The starting design is a 64-residue minibinder that lays two helices and a short strand against its target, a minor capsid protein (possibly a single domain of it).

Target sequence: MRMRVVDVDVERCKDKVSNAVEAALGIVAENVLADCKTYVPYDSGALQGSSTTRQTGNAAYVEWGAGDAAAYARVQYYSTHNHNTLQNALHAPNACDHWYDRCAGVRGNAWQQMFAKVLGEKVGGAW

Starting binder sequence: MALSPAERRRRAERKMRRIIERNARNLAKWGNDAPDPSSFRRPFNGILIDELADALKEGNIEID

Backbone model:
């Protein structure tokens, strides 16, 4: 009787792991963007409309100010503003400067758990 | 004594869980630089890829 031993090919394994990490980061990035929605100041909606996720290689990005909105996004993020407005009450009830940091303080654990769960499932474990 | 294949797999799965959970905590360190393409990026380093690949090999685990 001959038993076949399946040896994991390290290079193929690294490619599959890299793909799994990229997929998990993409899912997390989309959820970061969605969670931040109520923290991003709203006037015309241009700032929220400038938001996007991107992936380049083994990196995922969440950004505001893509395109022509970059200067506006910087001003809104780094400067103190009055966010007590009717538009914010309707569309962004948690509106603030540094909205990513504020949202991460509330949702950061959920993002960590999501990454671990998604990646664990993709690399062959029941998490 | 040598570990059985099932024991090697279980050990590797526990190791992979630790690696993943450690790296998941690093997501809370995503940057808050100025809003531009690099402001909130989380580059994935090759150390995580190498560590997971090594653990999969140790447990003889294939990913579909």
């Amino acid at each position: 009787m001959r038993m076949r031993v399946v040896d994991v090919d390290v290079e193929r394994c690294k490619d599959k792991v890299s793909n799994a990490v990229e997929a998990a980061l993409g899912i997390v990035a989309e959820n970061v963007l969605a969670d931040c929605k109520t923290y991003v100041p709203y006037d015309s909606g241009a700032l929220q409309g400038s938001s996007t996720t991107r992936q380049t290689g083994n990196a995922a990005y969440v950004e505001w100010g893509a395109g022509d909105a970059a200067a506006y996004a910087r001003v809104q993020y780094y400067s103190t503003h009055n966010h007590n407005t009717l538009q914010n009450a309707l569309h962004a009830p948690n509106a603030c400067d540094h909205w990513y940091d504020r949202c991460a303080g509330v949702r950061g654990n959920a993002w960590q758990q999501m990454f671990a769960k998604v990646l664990g499932e993709k690399v062959g474990g029941a998490w | 004594m040598a570990l059985s294949p099932a024991e090697r797999r279980r050990r590797a799965e526990r190791k992979m869980r630790r690696i993943i959970e450690r790296n998941a905590r690093n997501l809370a360190k995503w940057g808050n630089d100025a809003p531009d393409p690099s402001s909130f990026r989380r580059p994935f380093n090759g150390i995580l890829i190498d560590e997971l690949a090594d653990a999969l090999k140790e447990g003889n685990i294939e990913i579909d």

The binder's first helix rests on target Gln112, Phe115, Ala116, Leu119 and Trp127. Its strand runs beside target Ala60 to Trp64, and its second helix follows the target helix from Val10 to Val21. The binder's tail reaches back to target Lys16, Val17 and Val123. All structures and outcomes here come from computational prediction and assessment of the interface, not from measurement.

Each step alters the binder and is compared with the best design so far, initially the starting one.

The first step is p.Leu48Asn/p.Ala53Glu in the second helix, where Leu48 packs on target Val21 and Ala53 on target Lys14. Predicted binding goes down. The binder no longer settles into a reliable pose. Polar groups may suit this close-packed face poorly, though either substitution could be responsible.

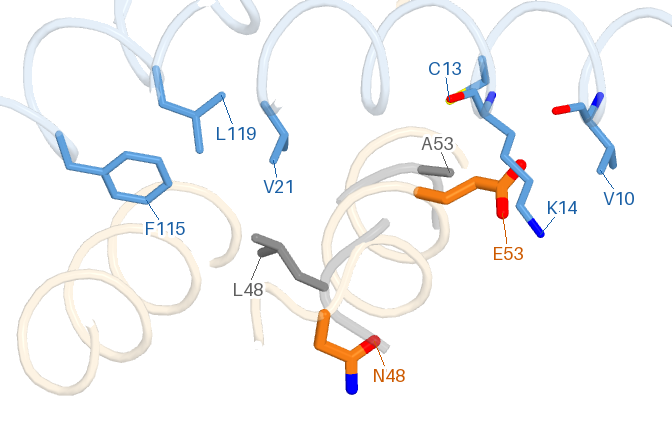
The p.Leu48Asn/p.Ala53Glu sites near target Lys14 and Val21, with old side chains gray, new ones orange and target residues blue. These views use one predicted model apiece and draw its polar contacts as dashes; the description keeps to bonds found in a majority of the models.

Next, p.Ile49Met/p.Ile63Lys changes two isoleucines. Ile49 touches target Lys14, Val17 and Ser18, while Ile63 in the tail packs on target Lys16, Val17 and Val123 and makes a backbone hydrogen bond to Lys16. This variant is predicted to bind worse. Its placement is again uncertain. A lysine beside target Lys16 could be repelled, but its effect cannot be separated from the methionine's.

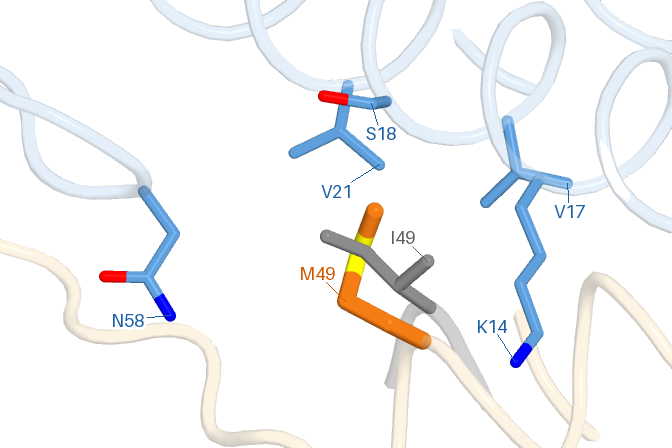
The p.Ile49Met site with target Lys14, Val17 and Ser18.

In the first helix, p.Ala28Phe enlarges a residue that only grazes target Gln112. With it, modelled binding appears enhanced, and Phe28 is carried forward. The ring packs on target Trp111 and Gln112, probably covering surface that alanine cannot reach. The pose shifts too, at the cost of several contacts, including the salt bridge from binder Asp36 to target Arg74.

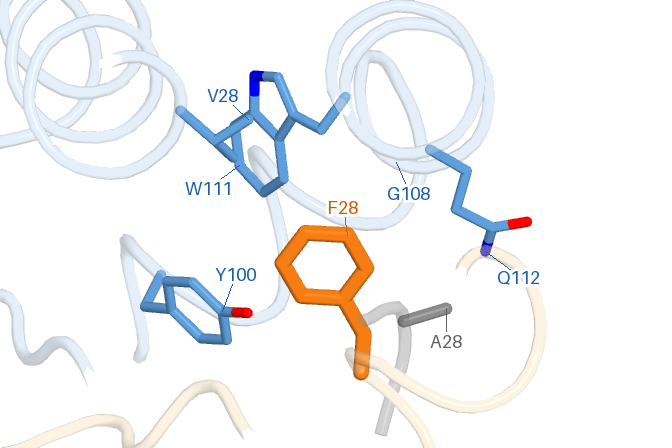
The p.Ala28Phe site with target Val28, Trp111 and Gln112.

On the strand, p.Arg42Ile replaces an arginine that now packs on target Val62 and Tyr100 and pairs backbones with Val62. Predicted engagement improves, and Ile42 joins Phe28 in the best design so far. Its backbone pairs with target Ala60 instead. Binder Ser38 gains a backbone bond with target Trp64, Pro37 packs on target Arg74, and Arg25 makes a backbone hydrogen bond to target Gln112. A branched, nonpolar residue plausibly steadies the strand in these greasy surroundings.

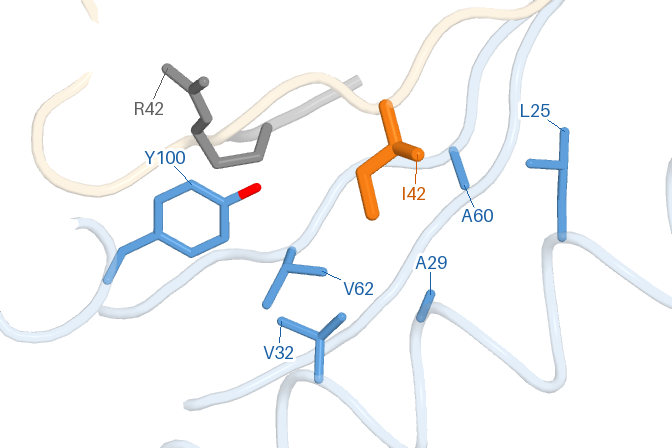
The p.Arg42Ile site with target Ala29, Ala60 and Val62, the old binder overlaid on the new pose.

The p.Ile42Val step trims one carbon from that residue, whose clear contact is the backbone bond to target Ala60. Computed binding drops. Valine keeps the bond, so the contacts do not explain the loss; it may simply fill the space less well.

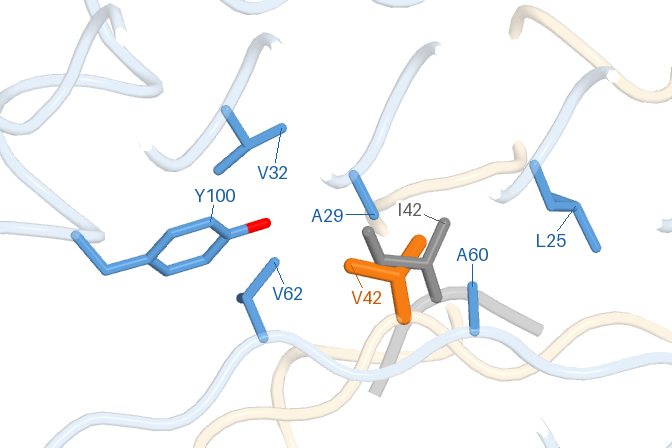
The p.Ile42Val site with target Leu25, Ala29 and Ala60.

In p.Phe28Glu/p.Ile42Met, the same strand position changes along with Phe28, which at this stage packs on target Val28, Val32, Trp111 and Gln112. The variant is expected to bind less well. Met42 keeps the backbone bond and packs on target Ala29 and Ala60, but Glu28 merely brushes Gln112, and binder Leu52 leaves target Leu119. Losing the ring is the likelier cause, although the pair does not isolate it.

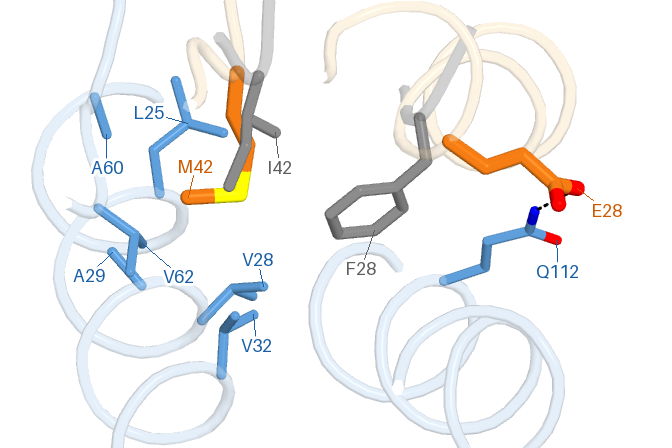
The p.Phe28Glu/p.Ile42Met sites with target Val28, Ala29, Val32, Ala60 and Gln112.

The substitution p.Ile49Arg puts a charge where isoleucine meets target Lys14, Val17 and Ser18. Predicted binding appears diminished. Arginine still packs on Lys14 and Val17, but its positive charge lies close to that of Lys14, which suggests repulsion. Binder Ser38 also loses its bond with target Trp64.

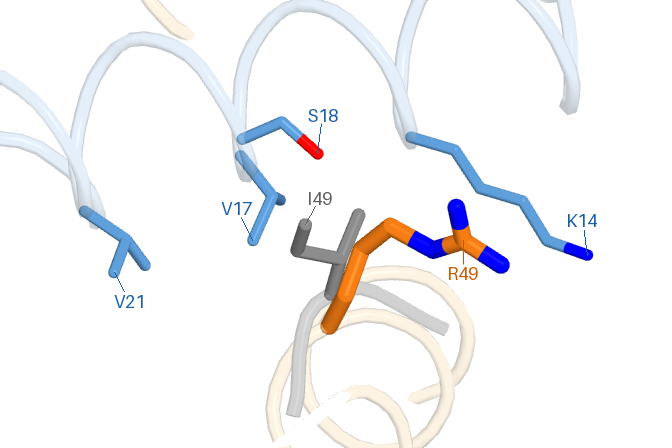
The p.Ile49Arg site with target Lys14, Val17 and Ser18.

Back in the first helix, p.Ile20Val shortens a side chain lying on target Ala116, Leu119 and Trp127. Modelled engagement is reduced. Valine touches the same residues, but binder Leu52 loses target Leu119. Isoleucine's particular shape may help both helices seat around that leucine.

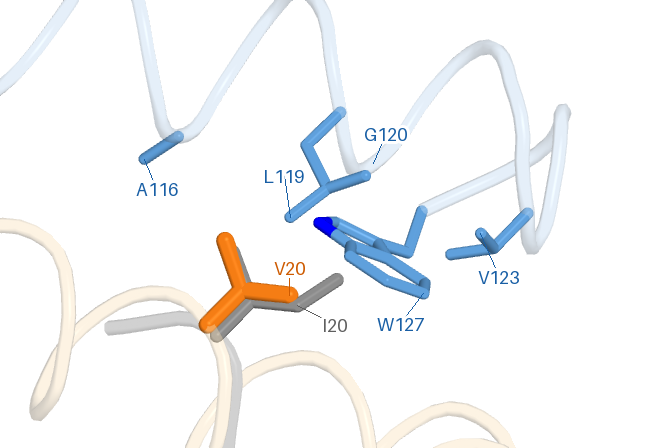
The p.Ile20Val site with target Ala116, Leu119 and Trp127.

One turn along, p.Ala24Ile adds bulk where alanine packs on target Ala116. Predicted binding falls sharply. Ile24 meets target Gln112 and Phe115 instead, while binder Arg25, Leu48 and Leu52 lose their contacts with target Gln112, Val21 and Leu119, respectively. The larger side chain probably wedges the binder away from a surface that alanine lets it approach closely.

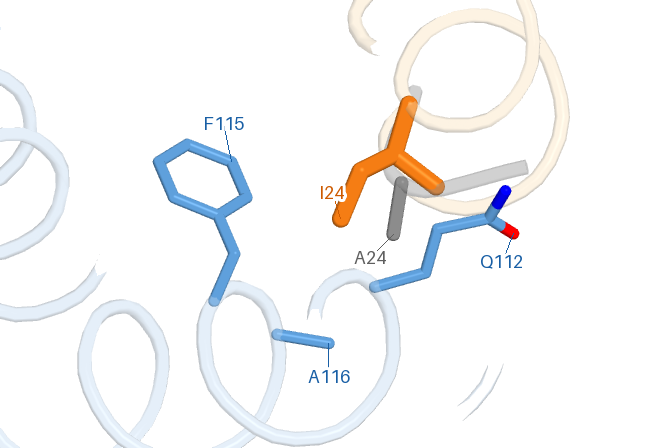
The p.Ala24Ile site with target Gln112, Phe115 and Ala116.

The p.Phe44Val/p.Ile49Val step shrinks two side chains. Phe44, in the loop after the strand, packs on target Val21, Leu25 and Asn58 and pairs backbones with Asn58; Ile49 lies on target Lys14, Val17 and Ser18. This variant is predicted to bind better, and both valines are carried forward. Val44 exchanges Val21 for target Phe115 and keeps its other contacts, while Val49 lets go of Lys14. Binder Pro37 gains a backbone bond with target Trp64 and packing on Ala73. The smaller residues may allow closer seating, but neither can be credited alone.

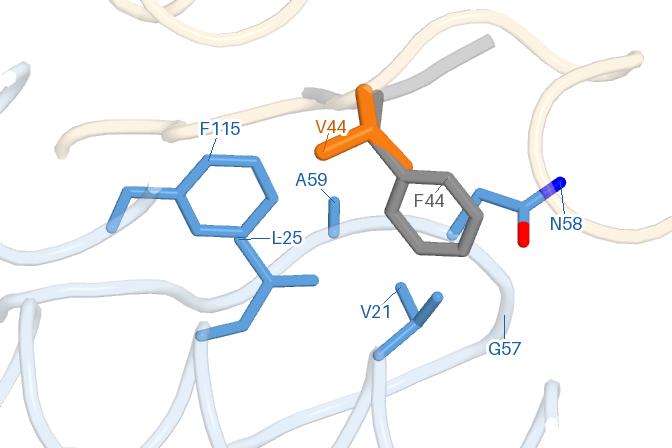
The p.Phe44Val site with target Val21, Leu25, Asn58 and Phe115.

Next comes p.Ile20Trp/p.Asp36Asn. Ile20 sits on target Ala116, Leu119 and Trp127, and Asp36, in a loop, again forms its salt bridge with target Arg74. Modelled binding appears greatly diminished. Trp20 keeps the same partners, but neutral Asn36 loses the bridge and only skims target Glu63. Despite gains elsewhere, binder Ala24, Leu48 and Leu52 all lose packing. Crowding by tryptophan and the missing charge could each contribute.

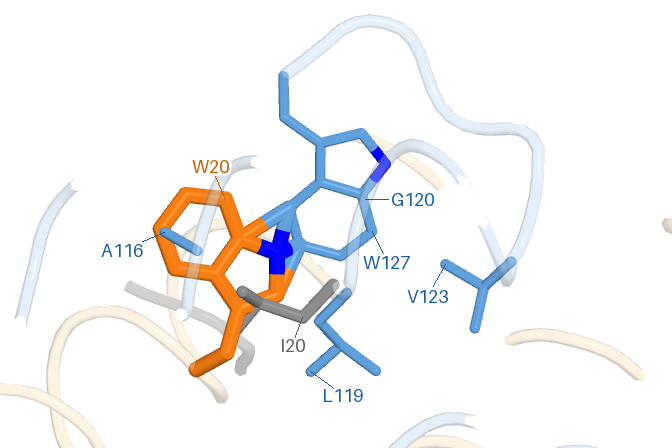
The p.Ile20Trp site with target Ala116, Leu119 and Trp127.

In the tail, p.Ile61Val shortens a residue in faint contact with target Val123. Predicted engagement declines. Val61 packs on target Trp127, as do binder Glu13 and Met16, yet binder Leu52 comes off target Leu119. Added contact at the rim may not compensate for looser packing nearer the centre.

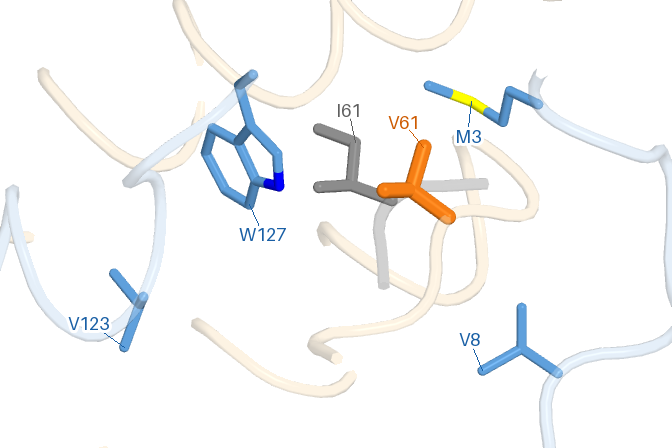
The p.Ile61Val site with target Val123 and Trp127.

Early in the first helix, p.Glu13Leu replaces a glutamate that hardly reaches target Trp127. Computed binding stays about the same, and Glu13 is retained. Leucine only grazes target Gly124 and Trp127, although binder Met16 gains packing on target Val123. The position seems too peripheral for a nonpolar side chain to bury much surface.

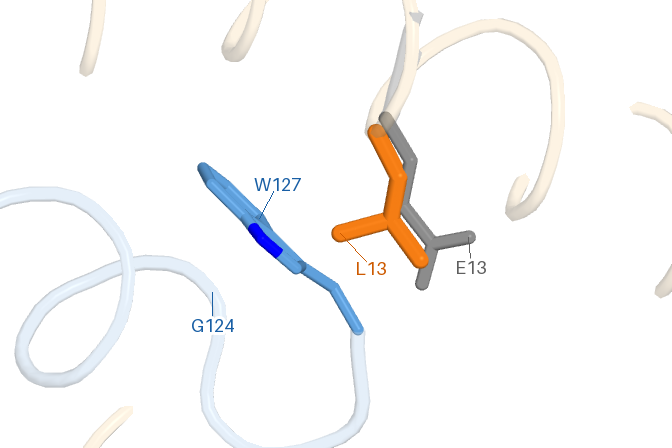
The p.Glu13Leu site with target Gly124 and Trp127.

The p.Pro35Arg substitution alters a loop residue with a backbone hydrogen bond to target Tyr78. The variant is predicted to bind about as well, and Pro35 stays. Arginine keeps only a light touch on Tyr78, and binder Pro37 loses its bond with target Trp64. The contacts do not explain why these losses cost so little.

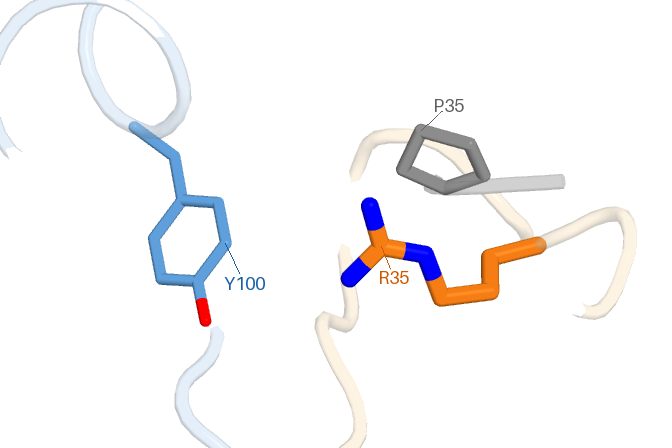
The p.Pro35Arg site with target Tyr100.

With p.Ile20Thr/p.Phe28Asn, two first-helix residues turn polar: Ile20, on target Ala116, Leu119 and Trp127, and Phe28, on target Trp111 and Gln112. Predicted binding appears much weaker. Thr20 loses Trp127, and Asn28 makes only glancing contacts. Neighbouring binder residues gain some packing, apparently too little to replace the nonpolar surface removed. Each substitution's share is unknown.

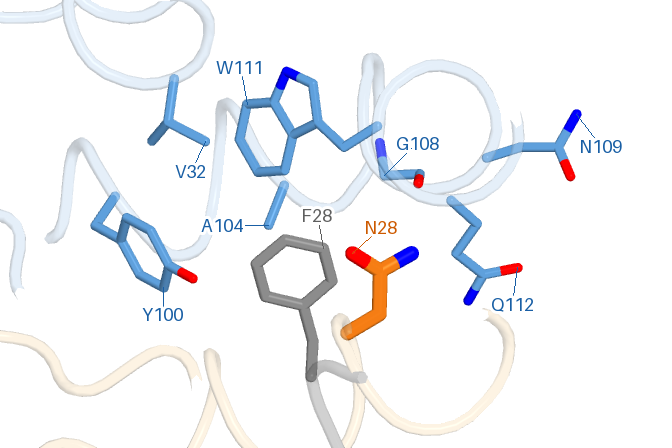
The p.Phe28Asn site with target Ala104, Gly108, Trp111 and Gln112.

On the strand, p.Arg41Leu replaces an arginine lying across target Ala59 and Tyr61. Modelled engagement is reduced. Leucine keeps Tyr61 but loses Ala59. Arginine's long side chain may span this face better, and its charge may interact favorably with the tyrosine ring.

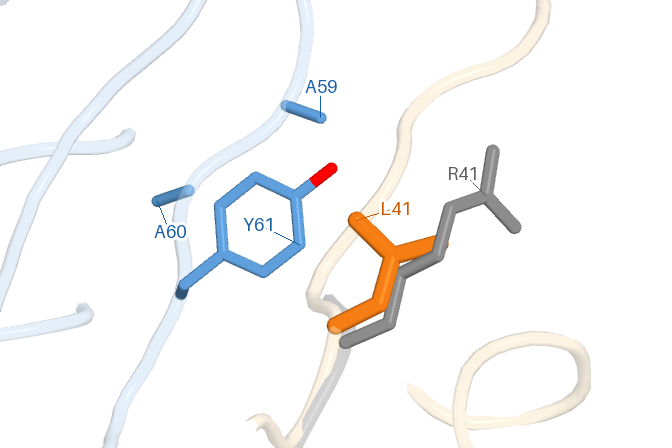
The p.Arg41Leu site with target Ala59, Ala60 and Tyr61.

The p.Ile63Trp step enlarges the tail residue that packs on target Lys16, Val17 and Val123 and hydrogen-bonds to Lys16. Predicted binding goes down steeply. Tryptophan finds no lasting contact with the target. It is probably too large for the niche, so the packing and the backbone bond are lost together.

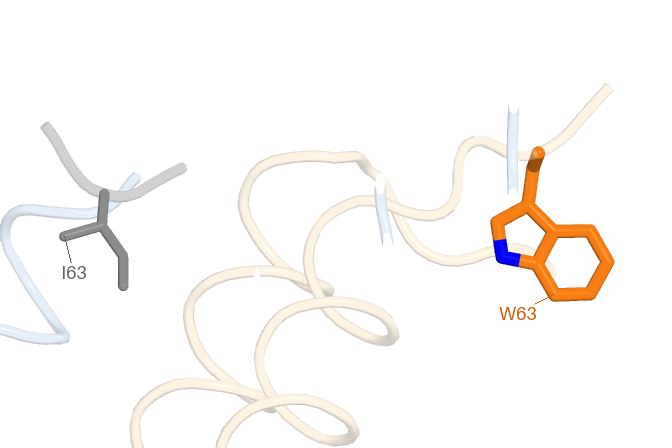
The p.Ile63Trp site with the old binder overlaid on the new pose and no target residue near enough to draw.

The best design overall is p.Ala28Phe/p.Arg42Ile/p.Phe44Val/p.Ile49Val. It is predicted to bind far better than the starting design, with a confidently modelled interface.

Final binder sequence: MALSPAERRRRAERKMRRIIERNARNLFKWGNDAPDPSSFRIPVNGILVDELADALKEGNIEID

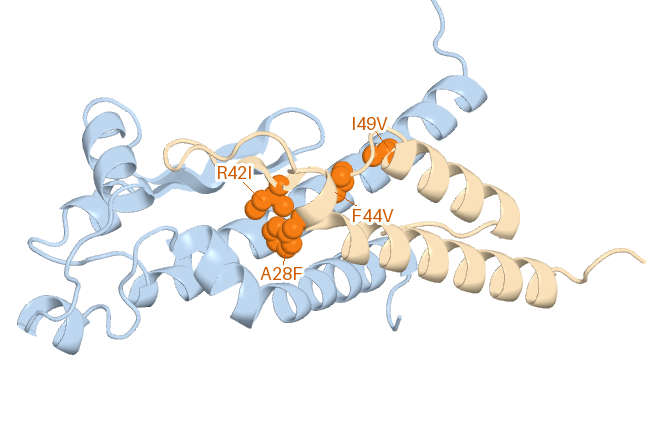
The final complex, with the target pale blue, the binder pale orange and the substituted side chains as orange spheres.

Against this target, the predictions favor nonpolar side chains of carefully matched size. In the binder's first helix, that means isoleucine at 20 against target Ala116, Leu119 and Trp127, a small alanine at 24 against target Ala116, and an aromatic ring at 28 against target Trp111 and Gln112. Along the strand, they favor backbone pairing with target Asn58, Ala60, Val62 and Trp64, with binder Phe40 on target Trp64, Tyr77 and Tyr100, a long arginine at 41, and isoleucine at 42 against target Ala29.

Valines at binder 44 and 49 are favored as a pair. Binder Leu48 and Leu52 cover target Val21 and Leu119, and Ile63 fastens the tail to target Lys16, Val17 and Val123. Binder Asp36 and Asp50 complement target Arg74 and Lys14, though neither is tested alone. Binder positions 13 and 35 tolerate the substitutions tried.

The predictions argue against bulk at binder 24 or 63, valine at 20, 42 or 61, positive charge near target Lys14 and, less certainly, polar residues at the nonpolar anchors. Contact between binder Leu52 and target Leu119 is worth preserving, since every step that loses it lowers predicted binding.